Researcher: The target is a carboxypeptidase regulatory-like domain-containing protein from Chryseobacterium.

Target sequence: MSKTIFFSAVILMATSCTGRIKIPDISGTVYEAKTLKPIENADIYIDEDSKAKTDAQGRFLIKKKMYSEKISVGGEAPPVIYKMTISKKEYKDTIIHYKNLFGGGNKNLTVKYDTIILKKK

Starting minibinder: NNHPPENQFSEEEKKELIRKMREFLRDNPLSERERREGEKLIRLIKKTSSVKEIFRGFQRLHKTLKSEKTREQLAEIALEAINASEQQD

Modelled complex:
């Protein structure tokens, strides 16, 4: 396999990824409503690439996601918009909506949810 | 860097929360220790608007309360305050 072909493929993939954030780094902590104690193993879901589970201290981290190469066409940085669902068996889902119209131009954008509450069904 | 605003209670929300906490302390049979911890929480609410700091204050008081009924009442006060401030209906 030619080094030229491999090098070209790597460069093309790198130039196809813009520096625009689709989903920022997201962190937070989840608590149970009646006990105010952290909830382990709650599911945090935005999409197939942006999901996590809470740890023993109820904490989670979703790593940022950049726009794919299909986004390289177009001039303006898109807004950061997502719907995040926090769920666990026997608990009502909690849904958090986020919108930041200027967020896509900030590669360092992070979002922190210090206190997310789940209530039992 | 561009972080979302930290969640904070408004002055009106803090006043309502203090009122609810004073009713809680008045209306429940609490030990002297439990009352002191409740007063500490009221002082914290007066001092800061941080939802995180105030919620930690609720957790500390909740841990001290002996009665399940009073723990549930306290947790409901905390939940209503947090829901009203931002994250929900």
């Amino acid at each position: 396999m030619s080094k030229t072909i491999f090098f070209s493929a790597v460069i093309l993939m790198a130039t196809s990824c813009t520096g625009r954030i689709k989903i920022p780094d997201i962190s937070g902590t989840v608590y149970e409503a009646k006990t105010l104690k952290p909830i382990e193993n709650a599911d945090i879901y935005i999409d197939e690439d942006s999901k996590a589970k809470t740890d023993a201290q109820g904490r989670f981290l979703i790593k940022k996601k950049m726009y794919s190469e299909k986004i390289s066409v177009g001039g303006e940085a898109p807004p950061v918009i997502y719907k995040m669902t926090i769920s666990k068996k026997e608990y009502k889902d909690t849904i958090i909506h986020y919108k930041n119209l200027f967020g896509g131009g900030n590669k360092n954008l992070t979002v922190k949810y210090d206190t997310i509450i789940l209530k039992k069904k | 860097n561009n972080h979302p605003p930290e969640n904070q209670f408004s002055e009106e929300e803090k006043k309502e929360l203090i009122r609810k906490m004073r009713e809680f302390l008045r209306d429940n049979p609490l030990s002297e220790r439990e009352r002191r911890e409740g007063e500490k929480l009221i002082r914290l609410i007066k001092k800061t608007s941080s939802v995180k700091e105030i919620f930690r204050g609720f957790q500390r008081l909740h841990k001290t309360l002996k009665s399940e009924k009073t723990r549930e009442q306290l947790a409901e006060i905390a939940l209503e305050a947090i829901n009203a401030s931002e994250q929900q209906d």

Every structure and outcome here is computed, and none is measured.

Is binder mutation Q59F predicted to be enhancing, neutral or detrimental for affinity?

Modeller: Strongly detrimental. The binder's Gln59, in helix 3, hydrogen-bonds to the backbone of target Leu36. Phenylalanine cannot make that bond, which may be why the candidate has no reliable modelled pose. The starting design remains the parent sequence.

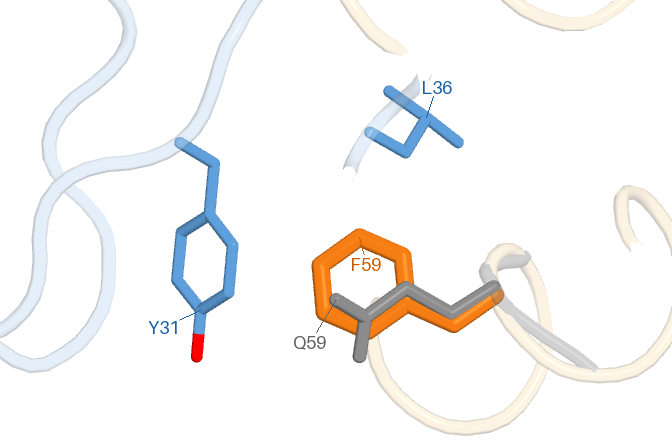
Q59F overlaid on the earlier pose, with the old side chain gray, the new one orange, and target Tyr31 and Leu36 blue. Only one of the repeated predictions is pictured each time, with dashes for its possible hydrogen bonds; the text counts only contacts that most of the models share.

Researcher: Is K52R a predicted gain, loss or neutral change for binding?

Modeller: A loss. Binder Lys52, in helix 3, rests against target Asp114, near the like charge of target Lys112. Arginine keeps the positive charge, yet its placement is uncertain. Its broader tip may fit less well, but the contacts do not settle the cause.

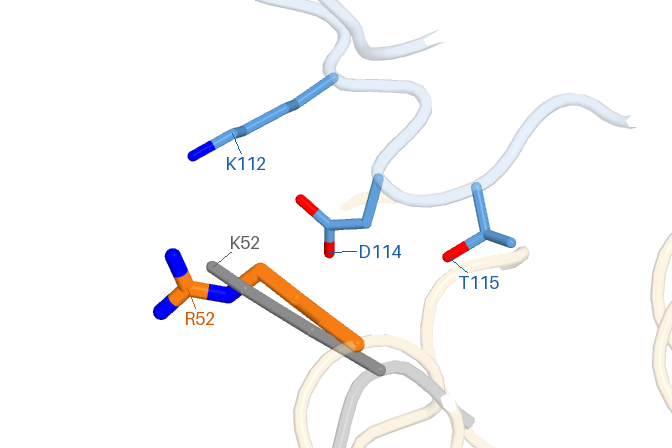
K52R with target Lys112, Asp114 and Thr115.

Researcher: Should we expect E6M to be a downgrade from the parent sequence?

Modeller: No, a predicted upgrade, and it is carried forward. Glu6, in a binder loop, only grazes target Asp114, and Met6 makes no consistent contact. The pose shifts, however: binder Asn2 hydrogen-bonds to the backbone of target Leu101, while binder His3 lies against target Tyr98 and forms a backbone-to-backbone hydrogen bond with target Lys99. The benefit may therefore be indirect.

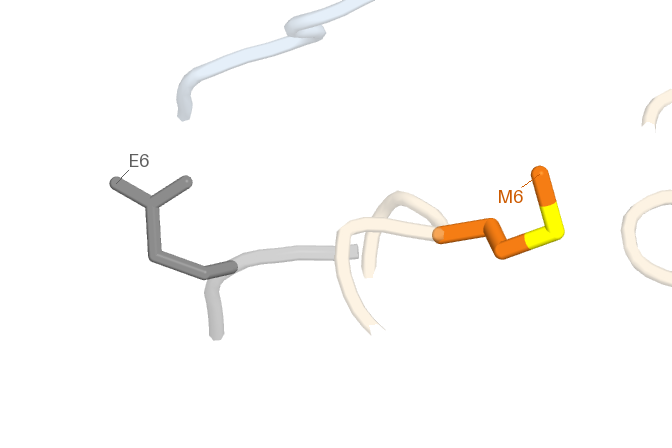
E6M with the old binder overlaid on the new pose and no target residue close enough to draw.

Researcher: Is E76W predicted to strengthen or weaken binding?

Modeller: To weaken it. Glu76, in binder helix 4, forms a salt bridge with target Lys119, which the uncharged tryptophan merely brushes. Binder Asn2, His3 and Phe55 also lose their contacts with target Leu101, Tyr98 and Ile117, respectively. A larger surface apparently does not replace the charge pairing.

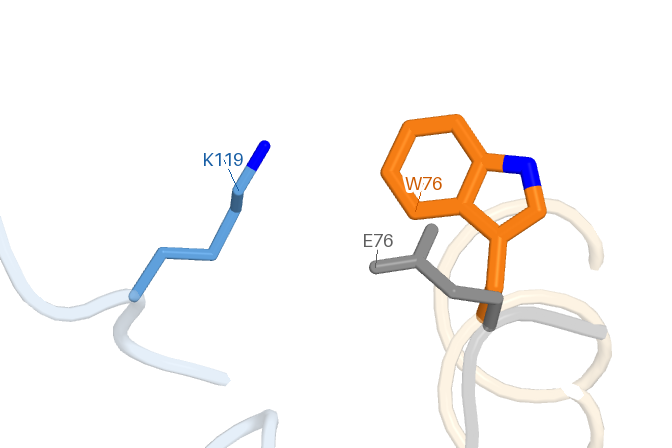
E76W with target Lys119.

Researcher: How would you classify the predicted effect of Q59W on affinity?

Modeller: Strongly detrimental, with no dependable pose. Tryptophan has a hydrogen-bond donor, but within a large, rigid ring system it probably cannot reach the backbone of target Leu36 as the glutamine amide does.

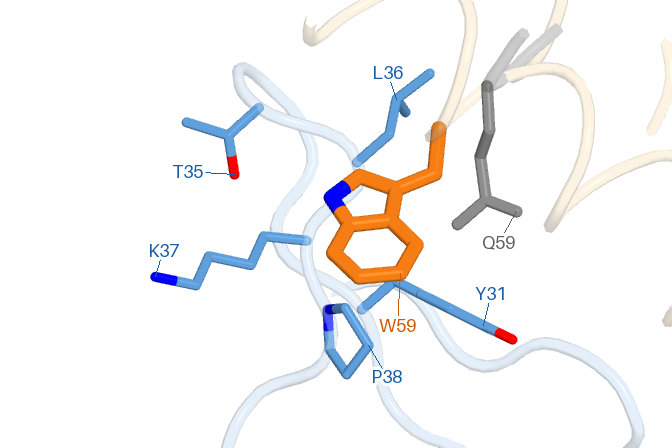
Q59W with target Tyr31, Thr35, Leu36, Lys37 and Pro38.

Researcher: Gain, loss or neutral for F55S?

Modeller: A large predicted loss. Phe55, in binder helix 3, packs against target Tyr31, Leu36, Thr115 and Ile117, bridging two separate stretches of the target chain. Small, polar serine would leave that largely nonpolar patch uncovered, and the candidate cannot be placed with confidence.

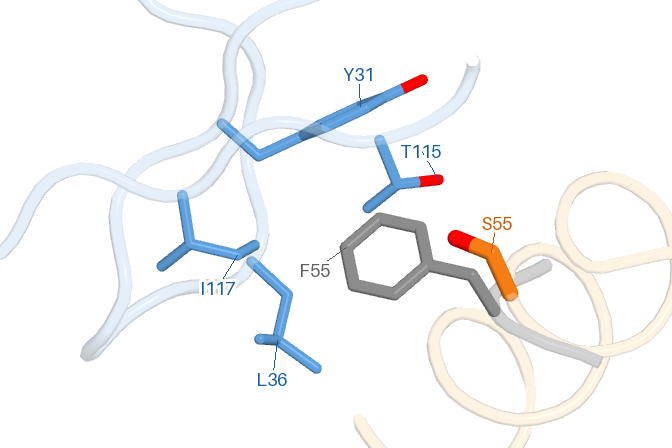
F55S overlaid on the earlier pose, with target Tyr31, Leu36, Thr115 and Ile117.

Researcher: Does Q59L count as a downgrade?

Modeller: Yes, a large predicted downgrade, with an unresolved binding mode. Leucine is close to glutamine in size but cannot bond to the backbone of target Leu36. This suggests that bulk alone does not explain the results with the aromatic residues.

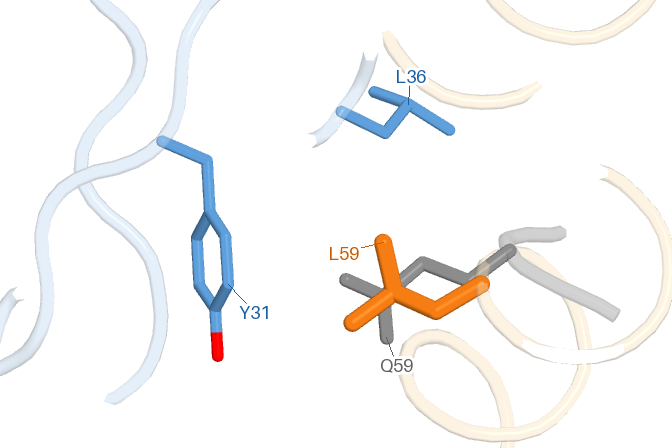
Q59L with target Tyr31 and Leu36.

Researcher: Is A75E expected to strengthen or weaken binding?

Modeller: To weaken it greatly. Ala75, in binder helix 4, sits against target Lys34 and Leu36, whereas the glutamate candidate finds no convincing pose. A nearby lysine might seem to invite an acid, but a space suited to a methyl group probably cannot hold a longer, charged side chain.

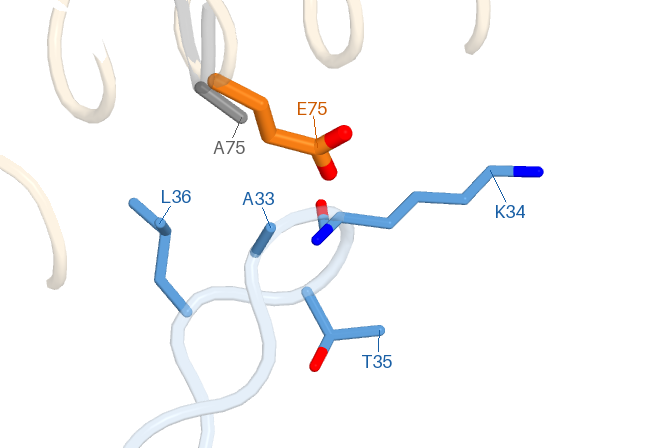
A75E overlaid on the earlier pose, with target Ala33, Lys34, Thr35 and Leu36.

Researcher: Is F55I enhancing, neutral or detrimental?

Modeller: Strongly detrimental in the prediction, and the pose is uncertain. Isoleucine is hydrophobic, but it is shorter and branches near the backbone. It probably cannot span target Tyr31, Leu36, Thr115 and Ile117 as the flat phenyl ring does.

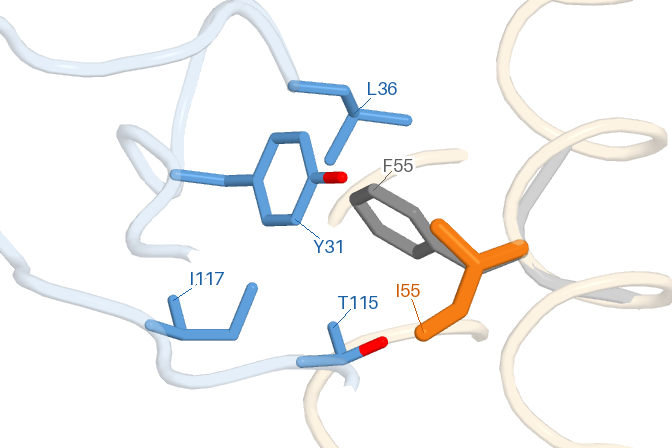
F55I overlaid on the earlier pose, with target Tyr31, Leu36, Thr115 and Ile117.

Researcher: Which label fits F55H: gain, loss or neutral?

Modeller: A large predicted loss, again without a trustworthy pose. Histidine offers a flat ring, but a smaller and more polar one. Taken with serine and isoleucine, it suggests that this target patch needs phenylalanine's size, shape and hydrophobicity together.

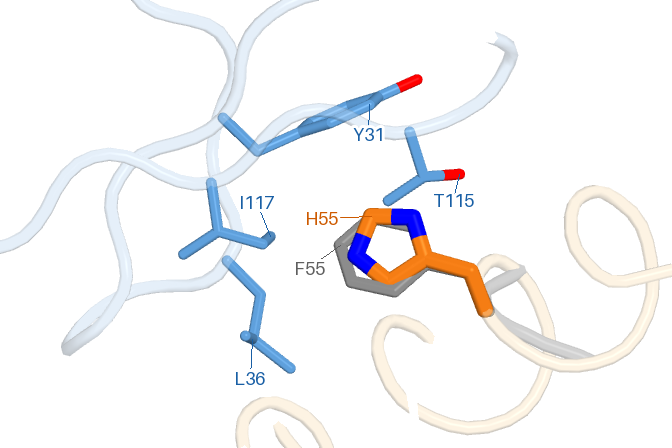
F55H overlaid on the earlier pose, with target Tyr31, Leu36, Thr115 and Ile117.

Researcher: Should P5G be considered a downgrade?

Modeller: Yes, a predicted downgrade. Pro5, in a binder loop, nestles against target Tyr98, Val111, Lys112 and Tyr113. Glycine keeps no lasting contact, and binder Asn2 and His3 lose their hold on target Tyr98, Lys99 and Leu101. Proline likely supplies both packing surface and loop stiffness.

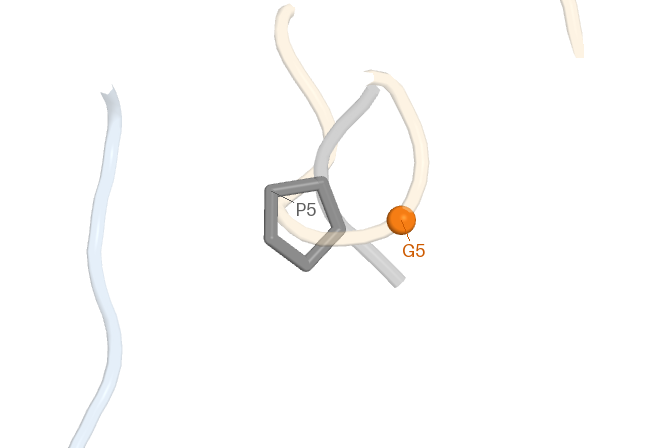
P5G with the old binder overlaid on the new pose and no target residue close enough to draw.

Researcher: Does I82K strengthen or weaken predicted binding?

Modeller: It weakens it greatly, leaving no reliable pose. Ile82, in binder helix 4, packs against target Thr115 and Ile117, which binder Phe55 also contacts in the starting design. Lysine would bring a charge onto that patch, where shedding its surrounding water is probably costly.

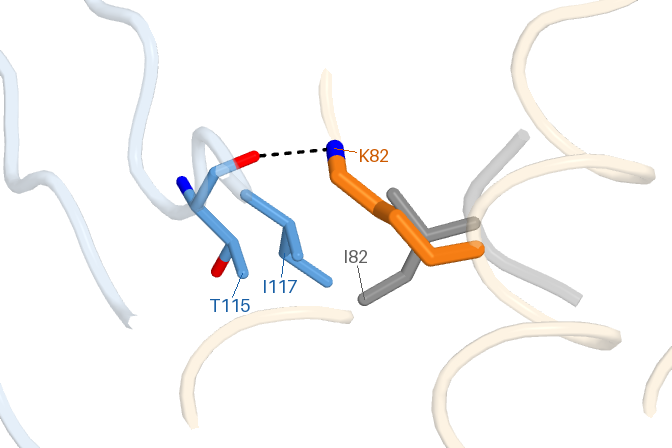
I82K with target Thr115 and Ile117.

Researcher: How would you classify E72Q?

Modeller: Detrimental to predicted affinity. Glu72, in binder helix 4, lies against target Lys34 and forms a salt bridge with it, while glutamine makes only glancing contact. Since the two side chains are similar in size, the negative charge is probably what matters.

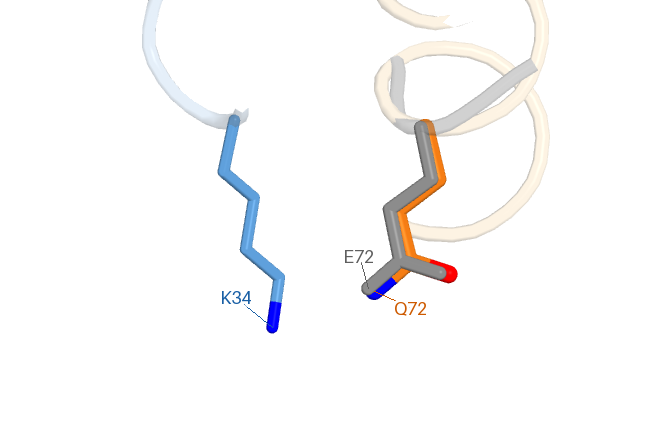
E72Q with target Lys34.

Researcher: Is H62L a gain, a loss or neutral?

Modeller: A large predicted loss. His62, in binder helix 3, packs against target Thr35 and Leu36 and hydrogen-bonds to the backbone of target Lys34. Leucine keeps the packing but loses the bond, pointing to that bond as important. The contacts of binder Asn2 and His3 also disappear, so it may not be the only cause.

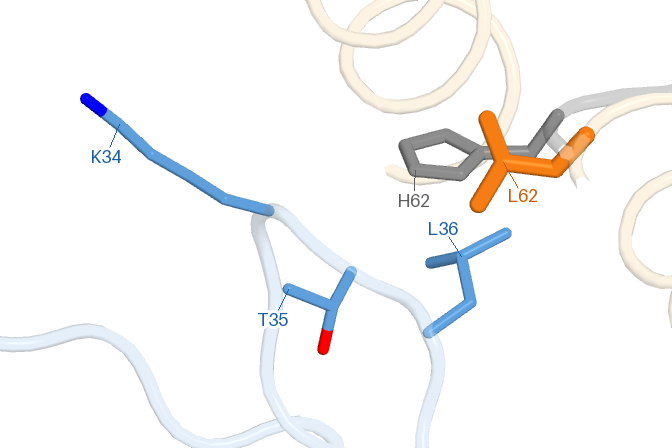
H62L with target Lys34, Thr35 and Leu36.

Researcher: Is Q59I a downgrade from the parent sequence?

Modeller: Yes, a large predicted downgrade, with no well-defined pose. Isoleucine, like phenylalanine, tryptophan and leucine, removes the amide that bonds to the backbone of target Leu36. That shared loss is the simplest explanation for all four.

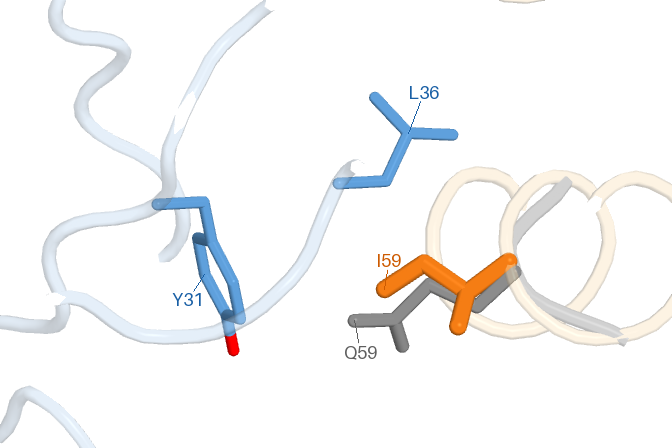
Q59I overlaid on the earlier pose, with target Tyr31 and Leu36.

Researcher: Is L79A predicted to strengthen or weaken binding?

Modeller: To strengthen it greatly, and it joins E6M in the parent sequence. Leu79, in binder helix 4, packs against target Ile117, whereas alanine only skims target Ala33 and Ile117. Binder Met6 now settles against target Val111 and Tyr113, so removing bulk may let the binder seat differently. The contacts of binder Asn2 and His3 vanish here too, which suggests they are dispensable.

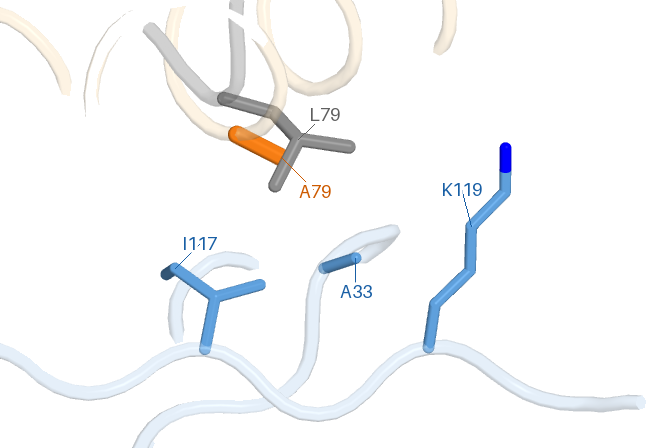
L79A with target Ala33, Ile117 and Lys119.

Researcher: Is N83H enhancing, neutral or detrimental?

Modeller: Neutral in the prediction, so the parent sequence keeps Asn83. This residue in binder helix 4 only brushes target Ile117, and histidine makes no persistent contact. Little seems to be lost or gained.

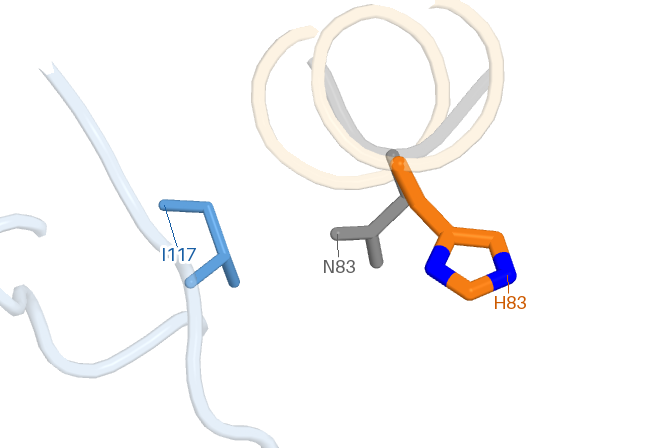
N83H with target Ile117.

Researcher: Gain, loss or neutral for E86A?

Modeller: A predicted gain, and it is kept. Glu86, in binder helix 4, hardly reaches target Thr115 and Ile116, while alanine packs against target Ile96 and Tyr113. A small, uncharged side chain plausibly suits that nonpolar surface better.

Elsewhere, binder Gln59 gains packing with target Leu36, binder Ala79 meets target Lys119, and binder Glu68 forms a salt bridge with target Lys34. Binder Lys52 is no longer near the like charge of target Lys112, though binder Ala75 loses its packing with target Lys34 and Leu36.

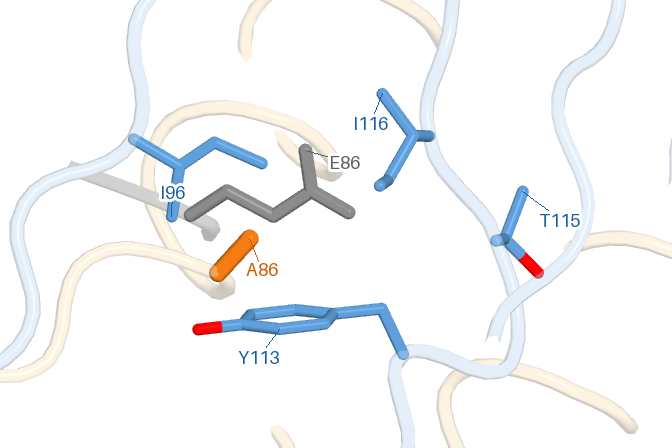
E86A with target Ile96, Tyr113, Thr115 and Ile116.

Researcher: Which candidate ranks best overall?

Modeller: The one carrying E6M, L79A and E86A. It is predicted to bind far better than the start, and its interface is modelled with confidence.

Its sequence is: NNHPPMNQFSEEEKKELIRKMREFLRDNPLSERERREGEKLIRLIKKTSSVKEIFRGFQRLHKTLKSEKTREQLAEIAAEAINASAQQD

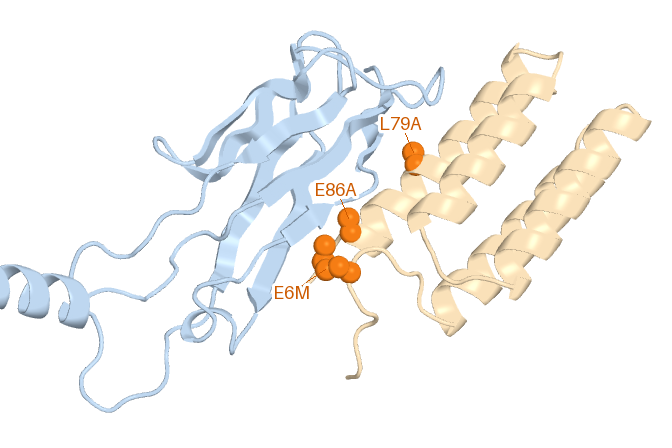
The whole final complex, with the target pale blue, the binder pale orange and the side chains that differ from the start as orange spheres.

Researcher: What does this target want from a binder?

Modeller: The predictions favor a hydrophobic center flanked by hydrogen bonds to the target backbone. Binder Phe55 covers target Tyr31, Leu36, Thr115 and Ile117, with binder Ile82 sharing the last two. Binder Gln59 and His62 bond to the backbone of target Leu36 and Lys34, respectively.

Around that center, they favor acids facing the target's lysines: binder Glu76 for Lys119, and binder Glu72 for Lys34, although binder Glu68 makes that bridge in the final model. Binder position 52 does better with lysine than arginine, and the binder's N-terminal loop with Pro5 and Met6. In the final model, binder Asn7, Asn83, Gln87 and Gln88 also bond to the target backbone, though no candidate isolates those bonds.

Alanine is favored at binder positions 75, 79 and 86, probably because it lets helix 4 lie close to the target. The predictions argue against the larger side chains tried there, a charge at binder position 82, removing the salt-bridging acids, substituting Phe55, or trading the hydrogen bonds of Gln59 and His62 for hydrophobic bulk.